Mutating an antibody against a phage tail assembly protein

The target was a phage tail assembly protein from Azospirillum, possibly just one domain of it. The site spanned helical surfaces, a short piece of strand and several loops, including the N-terminal stretch.

Target sequence: MDNETQTQPDELVIELRKPVELTGKVYPELRLREPTCGEVAAAQKAGGGMVADIILVSLVSGVPKPAVEKIGYRDAKQAVDYLAGFM

Starting antibody Fv: VH: EVQLVESGGGLVQPGGSLRLSCAASGFSISGRIMHWVRQAPGKGLEWVASIRALFGGISYADSVKGRFTISADTSKNTAYLQMNSLRAEDTAVYYCARETKPRYDPERKRYYRTIAYWGQGTLVTVSS VL: DIQMTQSPSSLSASVGDRVTITCRASQSFDDYVAWYQQKPGKAPKLLIYSDSNLQSGVPSRFSGSRSGTDFTLTISSLQPEDFATYYCQQSDFYPVTFGQGTKVEIK

Modelled complex:
């Protein structure tokens, strides 16, 4: 077993390397918090893999899914790793 | 204790297929990133593929794209590598490996992962 | 792709010597480097993670450091059991890449 319990920050702010634009609105960052059980369930119901990751990031950050889909992989990986720390 | 046990290696002719298995114990592969890394005789380590078992994407090395398929079955706690259209240059010991959980570095404000657990390897020989 | 160029490809040293192995990334990246030791017929073993942190059970004679795109593994006083091949590794970008390896032989 990984022998490490890690204290997650209550909020993680990821400043995007390339801000994302959708319908005239610019999203320069992701603000993430611990997901609720309902949010995890909703993401898992939609499918596996990257699809579930995108949905969970969207639900937790409030950033629309189409905008989350445009986030660069290096920033998306940080978001996914933060959220994985709660599960 | 974490254990990874590869199986399914052997001798195969060029153009043939093999399926490698990586049976995990001491942890659940759900939510983990699993890797296949190979090493040709007398050569260095070459990453082949990665999968995040439940939520993850899949990535392949260019040398195997379209020929190899990585997968995972969480109910069997096992990762797989389906190898098709095998070539002589695919001859190698194939290792299954697992990343640690993501760790937070508060100084750099970044998460990182490390490949920390390796199986014993299984030999694949592709020869006429 | 980030290429990791490792040097030297091999070296010979005496027990007690200070050994330095260098790995250079082809471009800057924000993530971390790990170092592995591999003995003949065995799987690689993690020595150093996140550039400079020792994995549990690794002797304190091993250390890692970073300066820009240069990453260094140092063995402060070489021991007979340190005869092995050493690899650096990055995983910030896919493909995951390893250095070519450095074979350390003890005189």
């Amino acid at each position: 077993m990984d022998n490490e319990t890690q204290t997650q920050p209550d909020e993680l702010v990821i400043e995007l390397r390339k801000p994302v634009e959708l319908t005239g609105k610019v999203y320069p960052e992701l603000r993430l918090r611990e997901p609720t059980c309902g949010e995890v369930a909703a993401a898992q119901k939609a499918g596996g893999g990257m699809v579930a990751d995108i949905i969970l990031v969207s639900l937790v950050s409030g950033v629309p899914k189409p905008a989350v889909e445009k986030i660069g992989y290096r920033d998306a990986k940080q978001a996914v790793d933060y959220l994985a720390g709660f599960m | 204790e974490v254990q990874l046990v590869e199986s399914g290696g052997g001798l195969v002719q060029p153009g043939g297929s093999l399926r490698l298995s990586c049976a995990a114990s001491g942890f659940s592969i759900s939510g983990r990133i699993m890797h296949w890394v190979r090493q040709a005789p007398g050569k260095g380590l070459e990453w082949v593929a990665s999968i995040r078992a439940l939520f993850g994407g899949i990535s392949y090395a260019d040398s195997v794209k379209g020929r190899f398929t990585i997968s995972a079955d969480t109910s069997k706690n096992t990762a797989y590598l389906q190898m098709n259209s095998l070539r002589a240059e695919d001859t190698a010991v194939y290792y299954c490996a697992r990343e640690t959980k993501p760790r937070y570095d508060p100084e750099r404000k970044r998460y990182y992962r490390t490949i920390a657990y390796w199986g014993q390897g299984t030999l694949v020989t592709v020869s006429s | 792709d980030i290429q990791m160029t490792q040097s030297p490809s091999s070296l010979s040293a005496s027990v007690g010597d200070r050994v330095t192995i260098t790995c250079r990334a082809s471009q800057s990246f924000d993530d971390y480097v790990a170092w592995y030791q591999q003995k003949p017929g065995k799987a690689p073993k993690l020595l150093i993670y996140s550039d400079s942190n020792l994995q549990s059970g690794v002797p304190s004679r091993f250390s890692g450091s970073r300066s820009g795109t240069d990453f260094t593994l140092t063995i402060s006083s070489l021991q007979p059991e340190d005869f092995a091949t050493y690899y650096c590794q990055q995983s910030d970008f896919y493909p995951v890449t390893f250095g070519q390896g450095t074979k350390v032989e003890i005189k």

Binder residues carry H: for the heavy chain or L: for the light chain, numbered sequentially along each; target residues have no prefix. Nothing was measured in a lab, and all structures and outcomes were computed. Each round was compared with the baseline, the best design up to that point.

Round one put isoleucine in place of H:Leu54, and predicted binding was essentially unchanged. The leucine in CDR-H2 had only grazed Gly48 and Gly49, and isoleucine made no lasting contact, so there was probably little to lose.

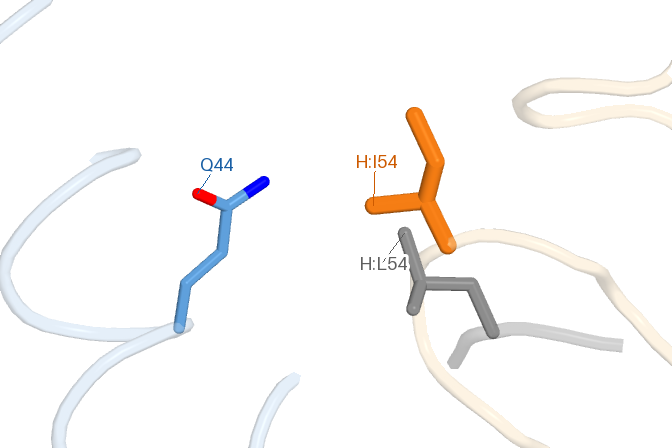
Isoleucine in place of H:Leu54 near Gln44, with the old side chain gray, the new one orange and target residues blue. Only one of the repeated predictions is pictured each time, with dashes for its possible hydrogen bonds; only those that persist from model to model count as bonds in the text.

Round two combined glutamine in place of H:Gly57, asparagine in place of H:Lys109 and methionine in place of L:Phe93. Predicted affinity increased. Glutamine brushed Met50 and Asp53, and asparagine brushed Leu12, Val13 and Gln78, where neither predecessor had steady contact. Methionine lightly touched Arg74 and Lys77, whereas phenylalanine had rested against Arg74. L:Asp31 also gained a salt bridge to Lys77. This round could not apportion the credit, and all three mutations entered the baseline.

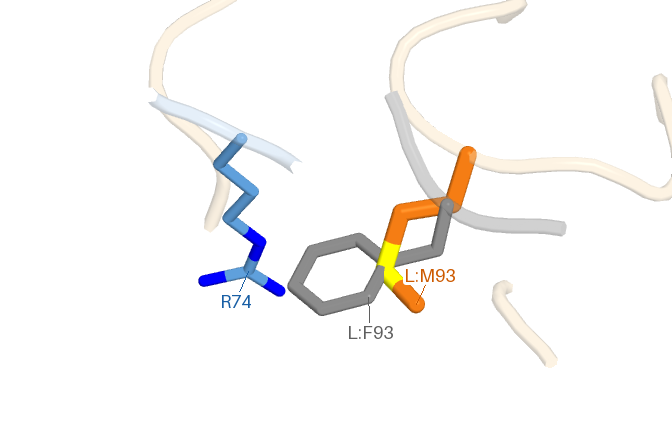
Methionine in place of L:Phe93, with Arg74.

With tyrosine in place of L:Asp30, the design was a much poorer predicted binder. The CDR-L1 aspartate had formed a salt bridge with Arg17, and the mutant could not be placed reliably on the target. A bulky neutral ring was presumably no substitute for that charge pair.

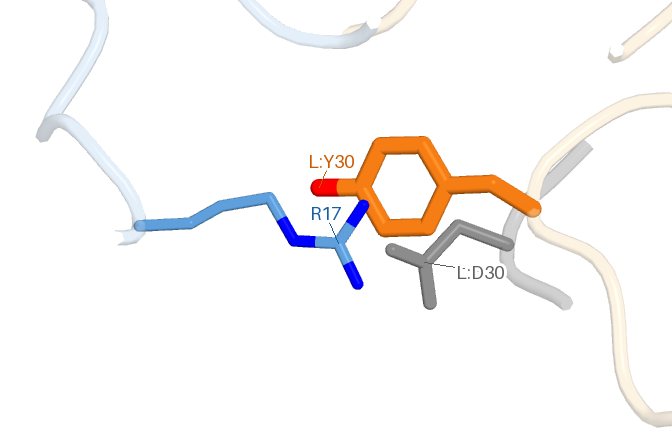
Tyrosine in place of L:Asp30, with Arg17.

Isoleucine in place of H:Arg103 left predicted affinity about level. This CDR-H3 arginine had only skimmed Asp2, Glu4 and Gln6, and isoleucine skimmed Met1 and Gln6. H:Arg32 picked up a salt bridge to Glu4, so a neighboring charge may have covered for it.

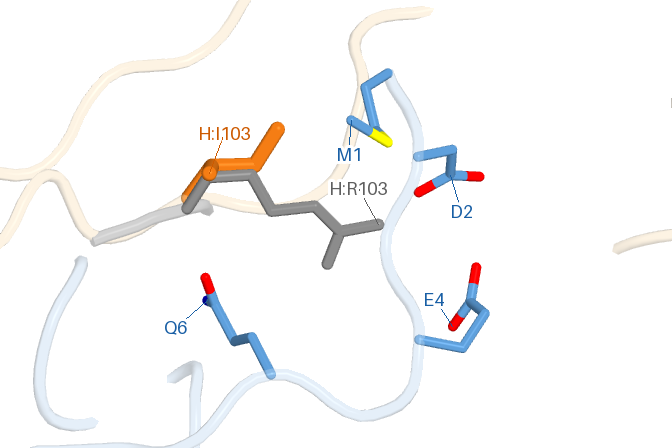
Isoleucine in place of H:Arg103, with Met1, Asp2, Glu4 and Gln6.

Round five brought arginine in place of H:Thr100, asparagine in place of H:Arg110 and glycine in place of L:Ser91. Predicted binding hardly moved. H:100 traded a faint contact with Asp2 for one with Glu4, and L:91 lost its light touch on Lys77. Asparagine removed a positive charge near Arg17 but loosened the packing against Gln78. The pose shifted, H:Phe55 gained packing, and the L:Asp31 salt bridge disappeared; gains and losses may have cancelled. The baseline stood.

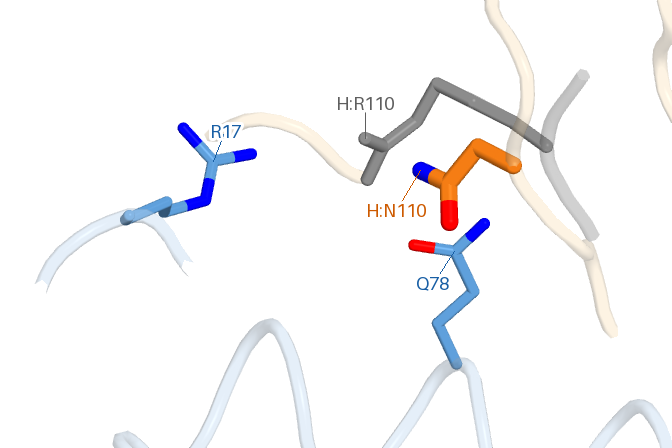
Asparagine in place of H:Arg110, with Arg17 and Gln78.

Round six tried tyrosine in place of H:Phe55, asparagine in place of H:Glu99 and isoleucine in place of L:Asp31. Predicted binding was weaker. Tyrosine hydrogen-bonded to Asp53 but gave up phenylalanine's backbone bond with Gly49 and its packing against Ala52. H:99 lost a marginal contact with Asp2, isoleucine could not keep the salt bridge to Lys77, and H:Tyr111 no longer lay against Gln8. No single mutation could be blamed.

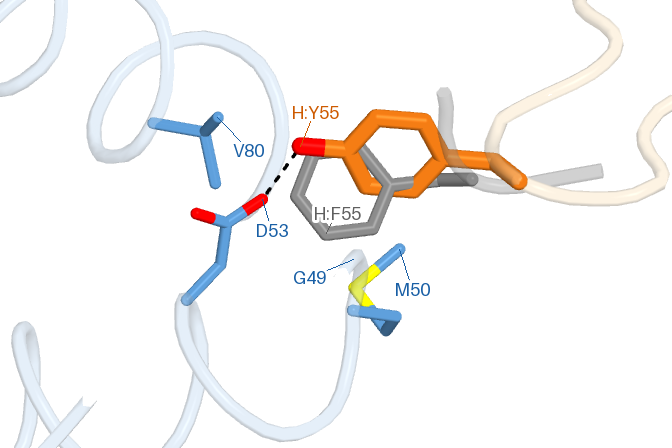
Tyrosine in place of H:Phe55, with Gly49, Met50, Asp53 and Val80, and the old binder laid onto the new pose.

Isoleucine in place of H:Phe55, on its own, made an equally good predicted binder, or nearly so. It still sat against Gly49, though without the backbone bond or the Ala52 contact. An aromatic ring was apparently dispensable here.

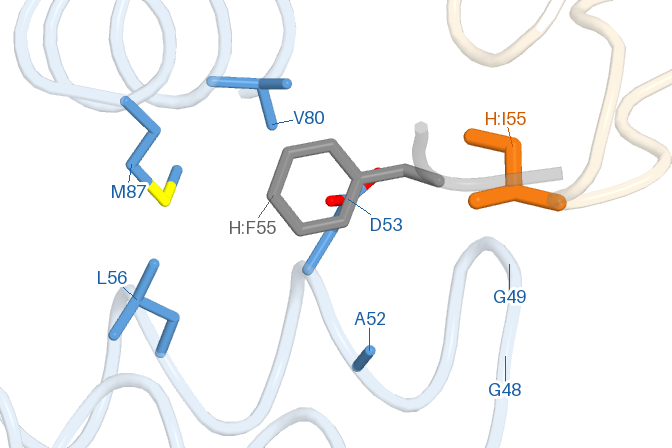
Isoleucine in place of H:Phe55, with Gly49, Ala52, Leu56 and neighboring target residues.

Proline in place of H:Thr100 was predicted to improve binding and joined the baseline. Threonine had just reached Asp2, and proline just reached Asp2 and Glu4. The gains lay elsewhere: H:Pro102 settled against Ala84, H:Arg113 against Lys77 and H:Phe55 against Gln44. Proline restricts the backbone, and may have held CDR-H3 in a shape that fitted the helix.

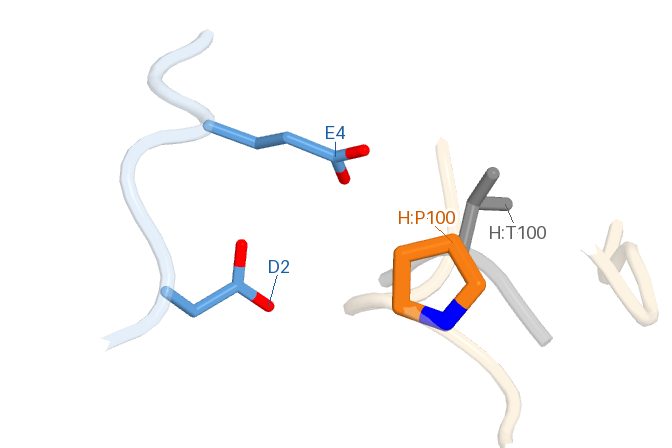
Proline in place of H:Thr100, with Asp2 and Glu4.

Round nine restored phenylalanine in place of L:Met93, and predicted affinity decreased. Both side chains lay against Arg74, but with phenylalanine, that arginine lost its salt bridge to L:Asp92 and its hydrogen bond to L:Gln27. Flexible methionine perhaps left Arg74 freer to reach these partners.

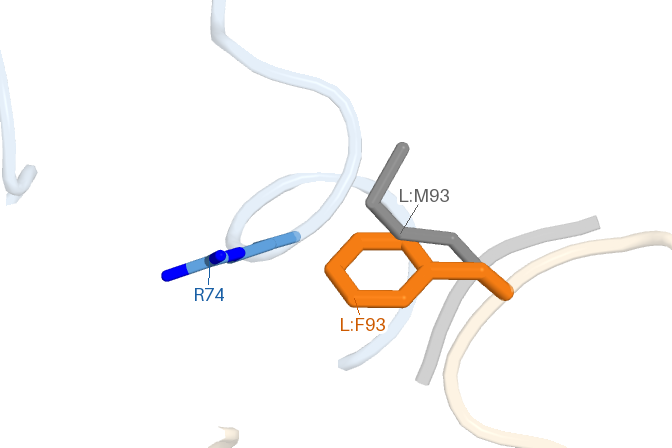
Phenylalanine in place of L:Met93, with Arg74.

Phenylalanine in place of H:Arg32 was predicted to impair binding severely. The CDR-H1 arginine had only a glancing contact with Met87, and phenylalanine had no steady one, so direct contacts did not explain the drop. CDR-H3 lost packing against Ala84 and Asp81. Arginine may have supported that loop or attracted the acidic N-terminus, which it had bridged in other models.

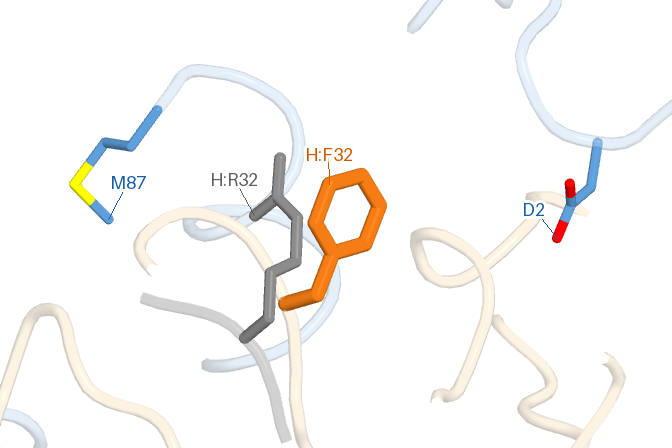
Phenylalanine in place of H:Arg32, with Asp2 and Met87.

Round eleven combined serine in place of H:Phe55, arginine in place of H:Tyr111 and tyrosine in place of L:Phe29. Predicted binding was far weaker, and no dependable pose emerged. H:Phe55 had packed against Gln44 and Ala52, H:Tyr111 had nestled among Gln8, Leu12, Asp81 and Tyr82, and L:Phe29 had grazed Arg74. This round alone could not separate their effects.

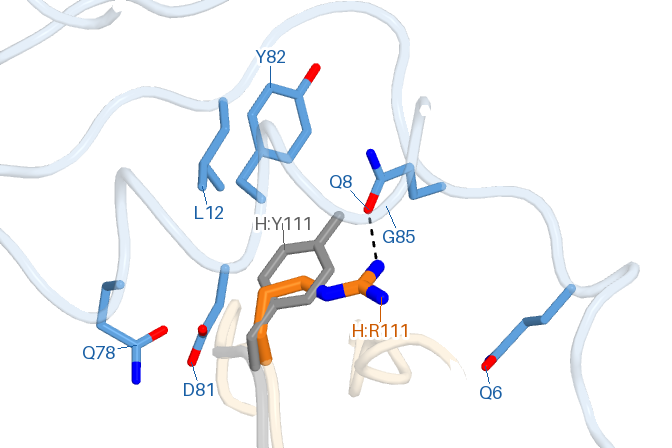
Arginine in place of H:Tyr111, with Gln8, Leu12, Asp81, Tyr82 and neighboring target residues.

Phenylalanine in place of H:Arg98 gave a poorer predicted binder. The salt bridge to Asp2 vanished, the ring found no steady partner, and packing against Gln44, Ala84 and Asp81 was lost elsewhere. The acidic N-terminus seemed to favor a positive charge at the base of CDR-H3.

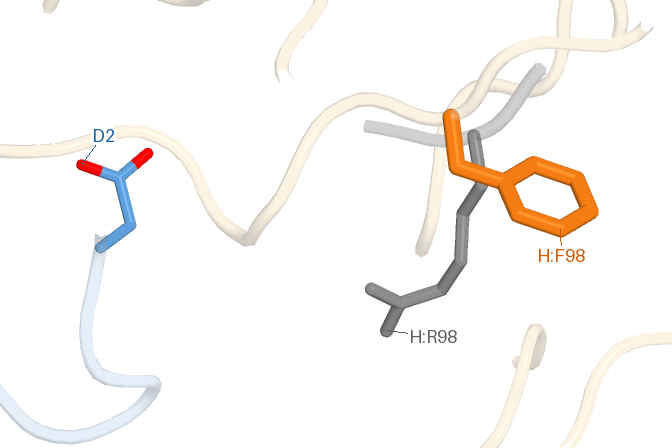
Phenylalanine in place of H:Arg98, with Asp2.

Predicted affinity fell with aspartate in place of H:Asn109. Both residues lightly touched Leu12, Val13 and Gln78, although the light chain lost a hydrogen bond to Arg74 and packing against Tyr73. The local contacts offered no explanation, but a neutral amide may suit this partly hydrophobic edge better than a charge.

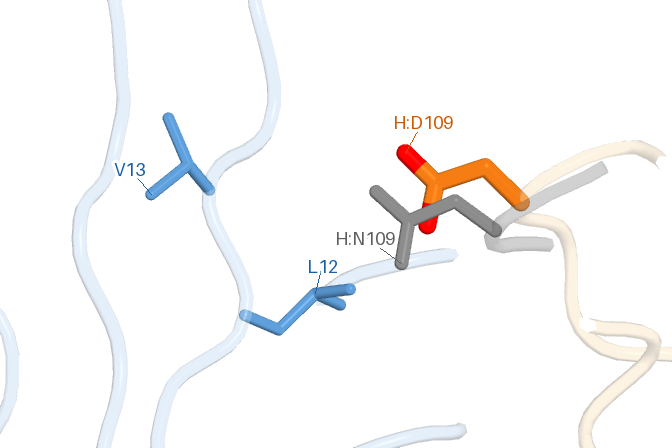
Aspartate in place of H:Asn109, with Leu12 and Val13.

Glutamate in place of H:Gly26 made little difference to predicted binding. Either residue merely brushed Met1, as might be expected at the rim of the interface, and a new hydrogen bond from H:Arg103 to the Asn3 backbone brought no evident benefit.

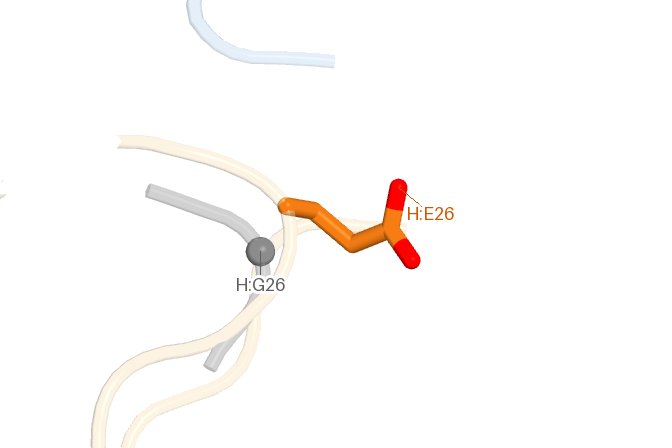
Glutamate in place of H:Gly26, with no target residue close enough to draw.

Arginine in place of H:Tyr111, now alone, sharply decreased predicted affinity and left no credible pose. Besides packing against Gln8, Leu12, Asp81 and Tyr82, tyrosine had hydrogen-bonded to Gln8 and made a backbone bond with Gln78. A flexible, charged chain probably could not fill the ring's place. This mutation could by itself account for round eleven.

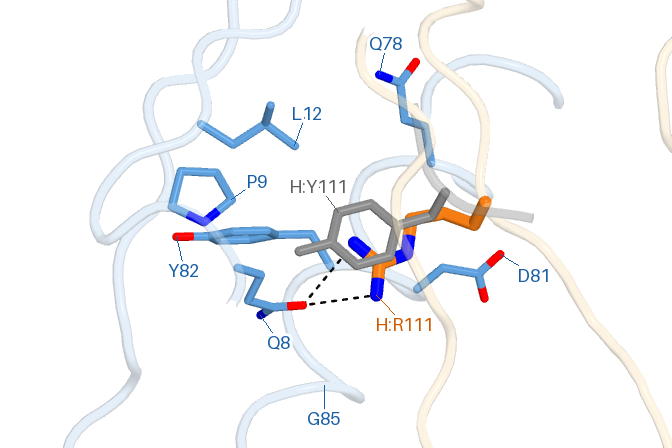
Arginine in place of H:Tyr111, with Gln8, Leu12, Gln78, Tyr82 and neighboring target residues.

With aspartate in place of H:Gly56, predicted binding was stronger, and the mutation was kept. Glycine had only grazed Gly49, whereas aspartate formed a backbone-to-backbone hydrogen bond with it. H:Leu54 gained contacts with Gln44 and Met87, and H:Phe55 with Leu56, though L:Tyr94 left Tyr73. The benefit probably came from reseating CDR-H2, since the new carboxylate formed no salt bridge.

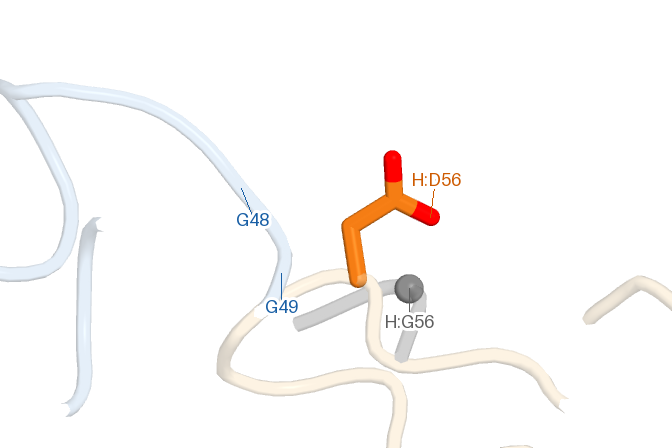
Aspartate in place of H:Gly56, with Gly48 and Gly49.

That design was the best overall, carrying H:Asp56, H:Gln57, H:Pro100, H:Asn109 and L:Met93. It was a far better predicted binder than the start, although its modelled interface was only moderately confident.

Final design: VH: EVQLVESGGGLVQPGGSLRLSCAASGFSISGRIMHWVRQAPGKGLEWVASIRALFDQISYADSVKGRFTISADTSKNTAYLQMNSLRAEDTAVYYCAREPKPRYDPERNRYYRTIAYWGQGTLVTVSS VL: DIQMTQSPSSLSASVGDRVTITCRASQSFDDYVAWYQQKPGKAPKLLIYSDSNLQSGVPSRFSGSRSGTDFTLTISSLQPEDFATYYCQQSDMYPVTFGQGTKVEIK

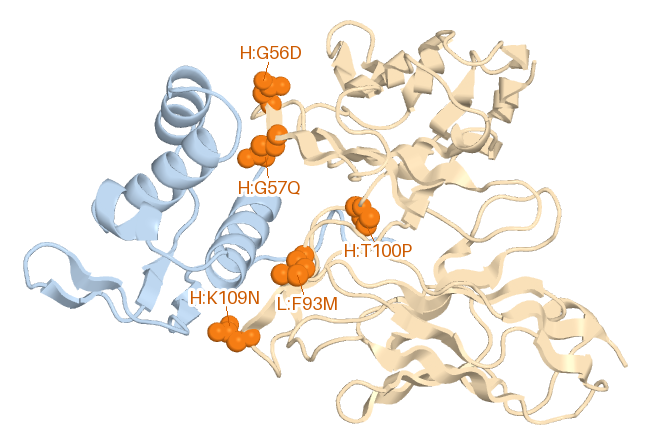
The whole final complex, with the target pale blue, the binder pale orange and side chains that differ from the start as orange spheres.

The predictions favored tyrosine at H:111, filling the space among Gln8, Leu12 and Tyr82, with oppositely charged partners for the target's charged patches. Arginines at H:32 and H:98 faced the acidic N-terminus, both pairing with Glu4 in the final model. Aspartate at L:30 met Arg17, while L:Asp31, L:Asp92 and H:Arg113 bridged to Lys77, Arg74 and Asp81 respectively, though none of those last three was tested alone.

Around this core, the predictions favored proline at H:100, methionine at L:93, neutral asparagine at H:109 and aspartate at H:56, with phenylalanine or isoleucine at H:55 against the Gly49 loop. H:26, H:54 and H:103 tolerated the mutations tried. The changes to avoid, by these predictions, were aromatic rings at H:32, H:98, L:30 or L:93, a negative charge at H:109, and arginine in place of H:Tyr111.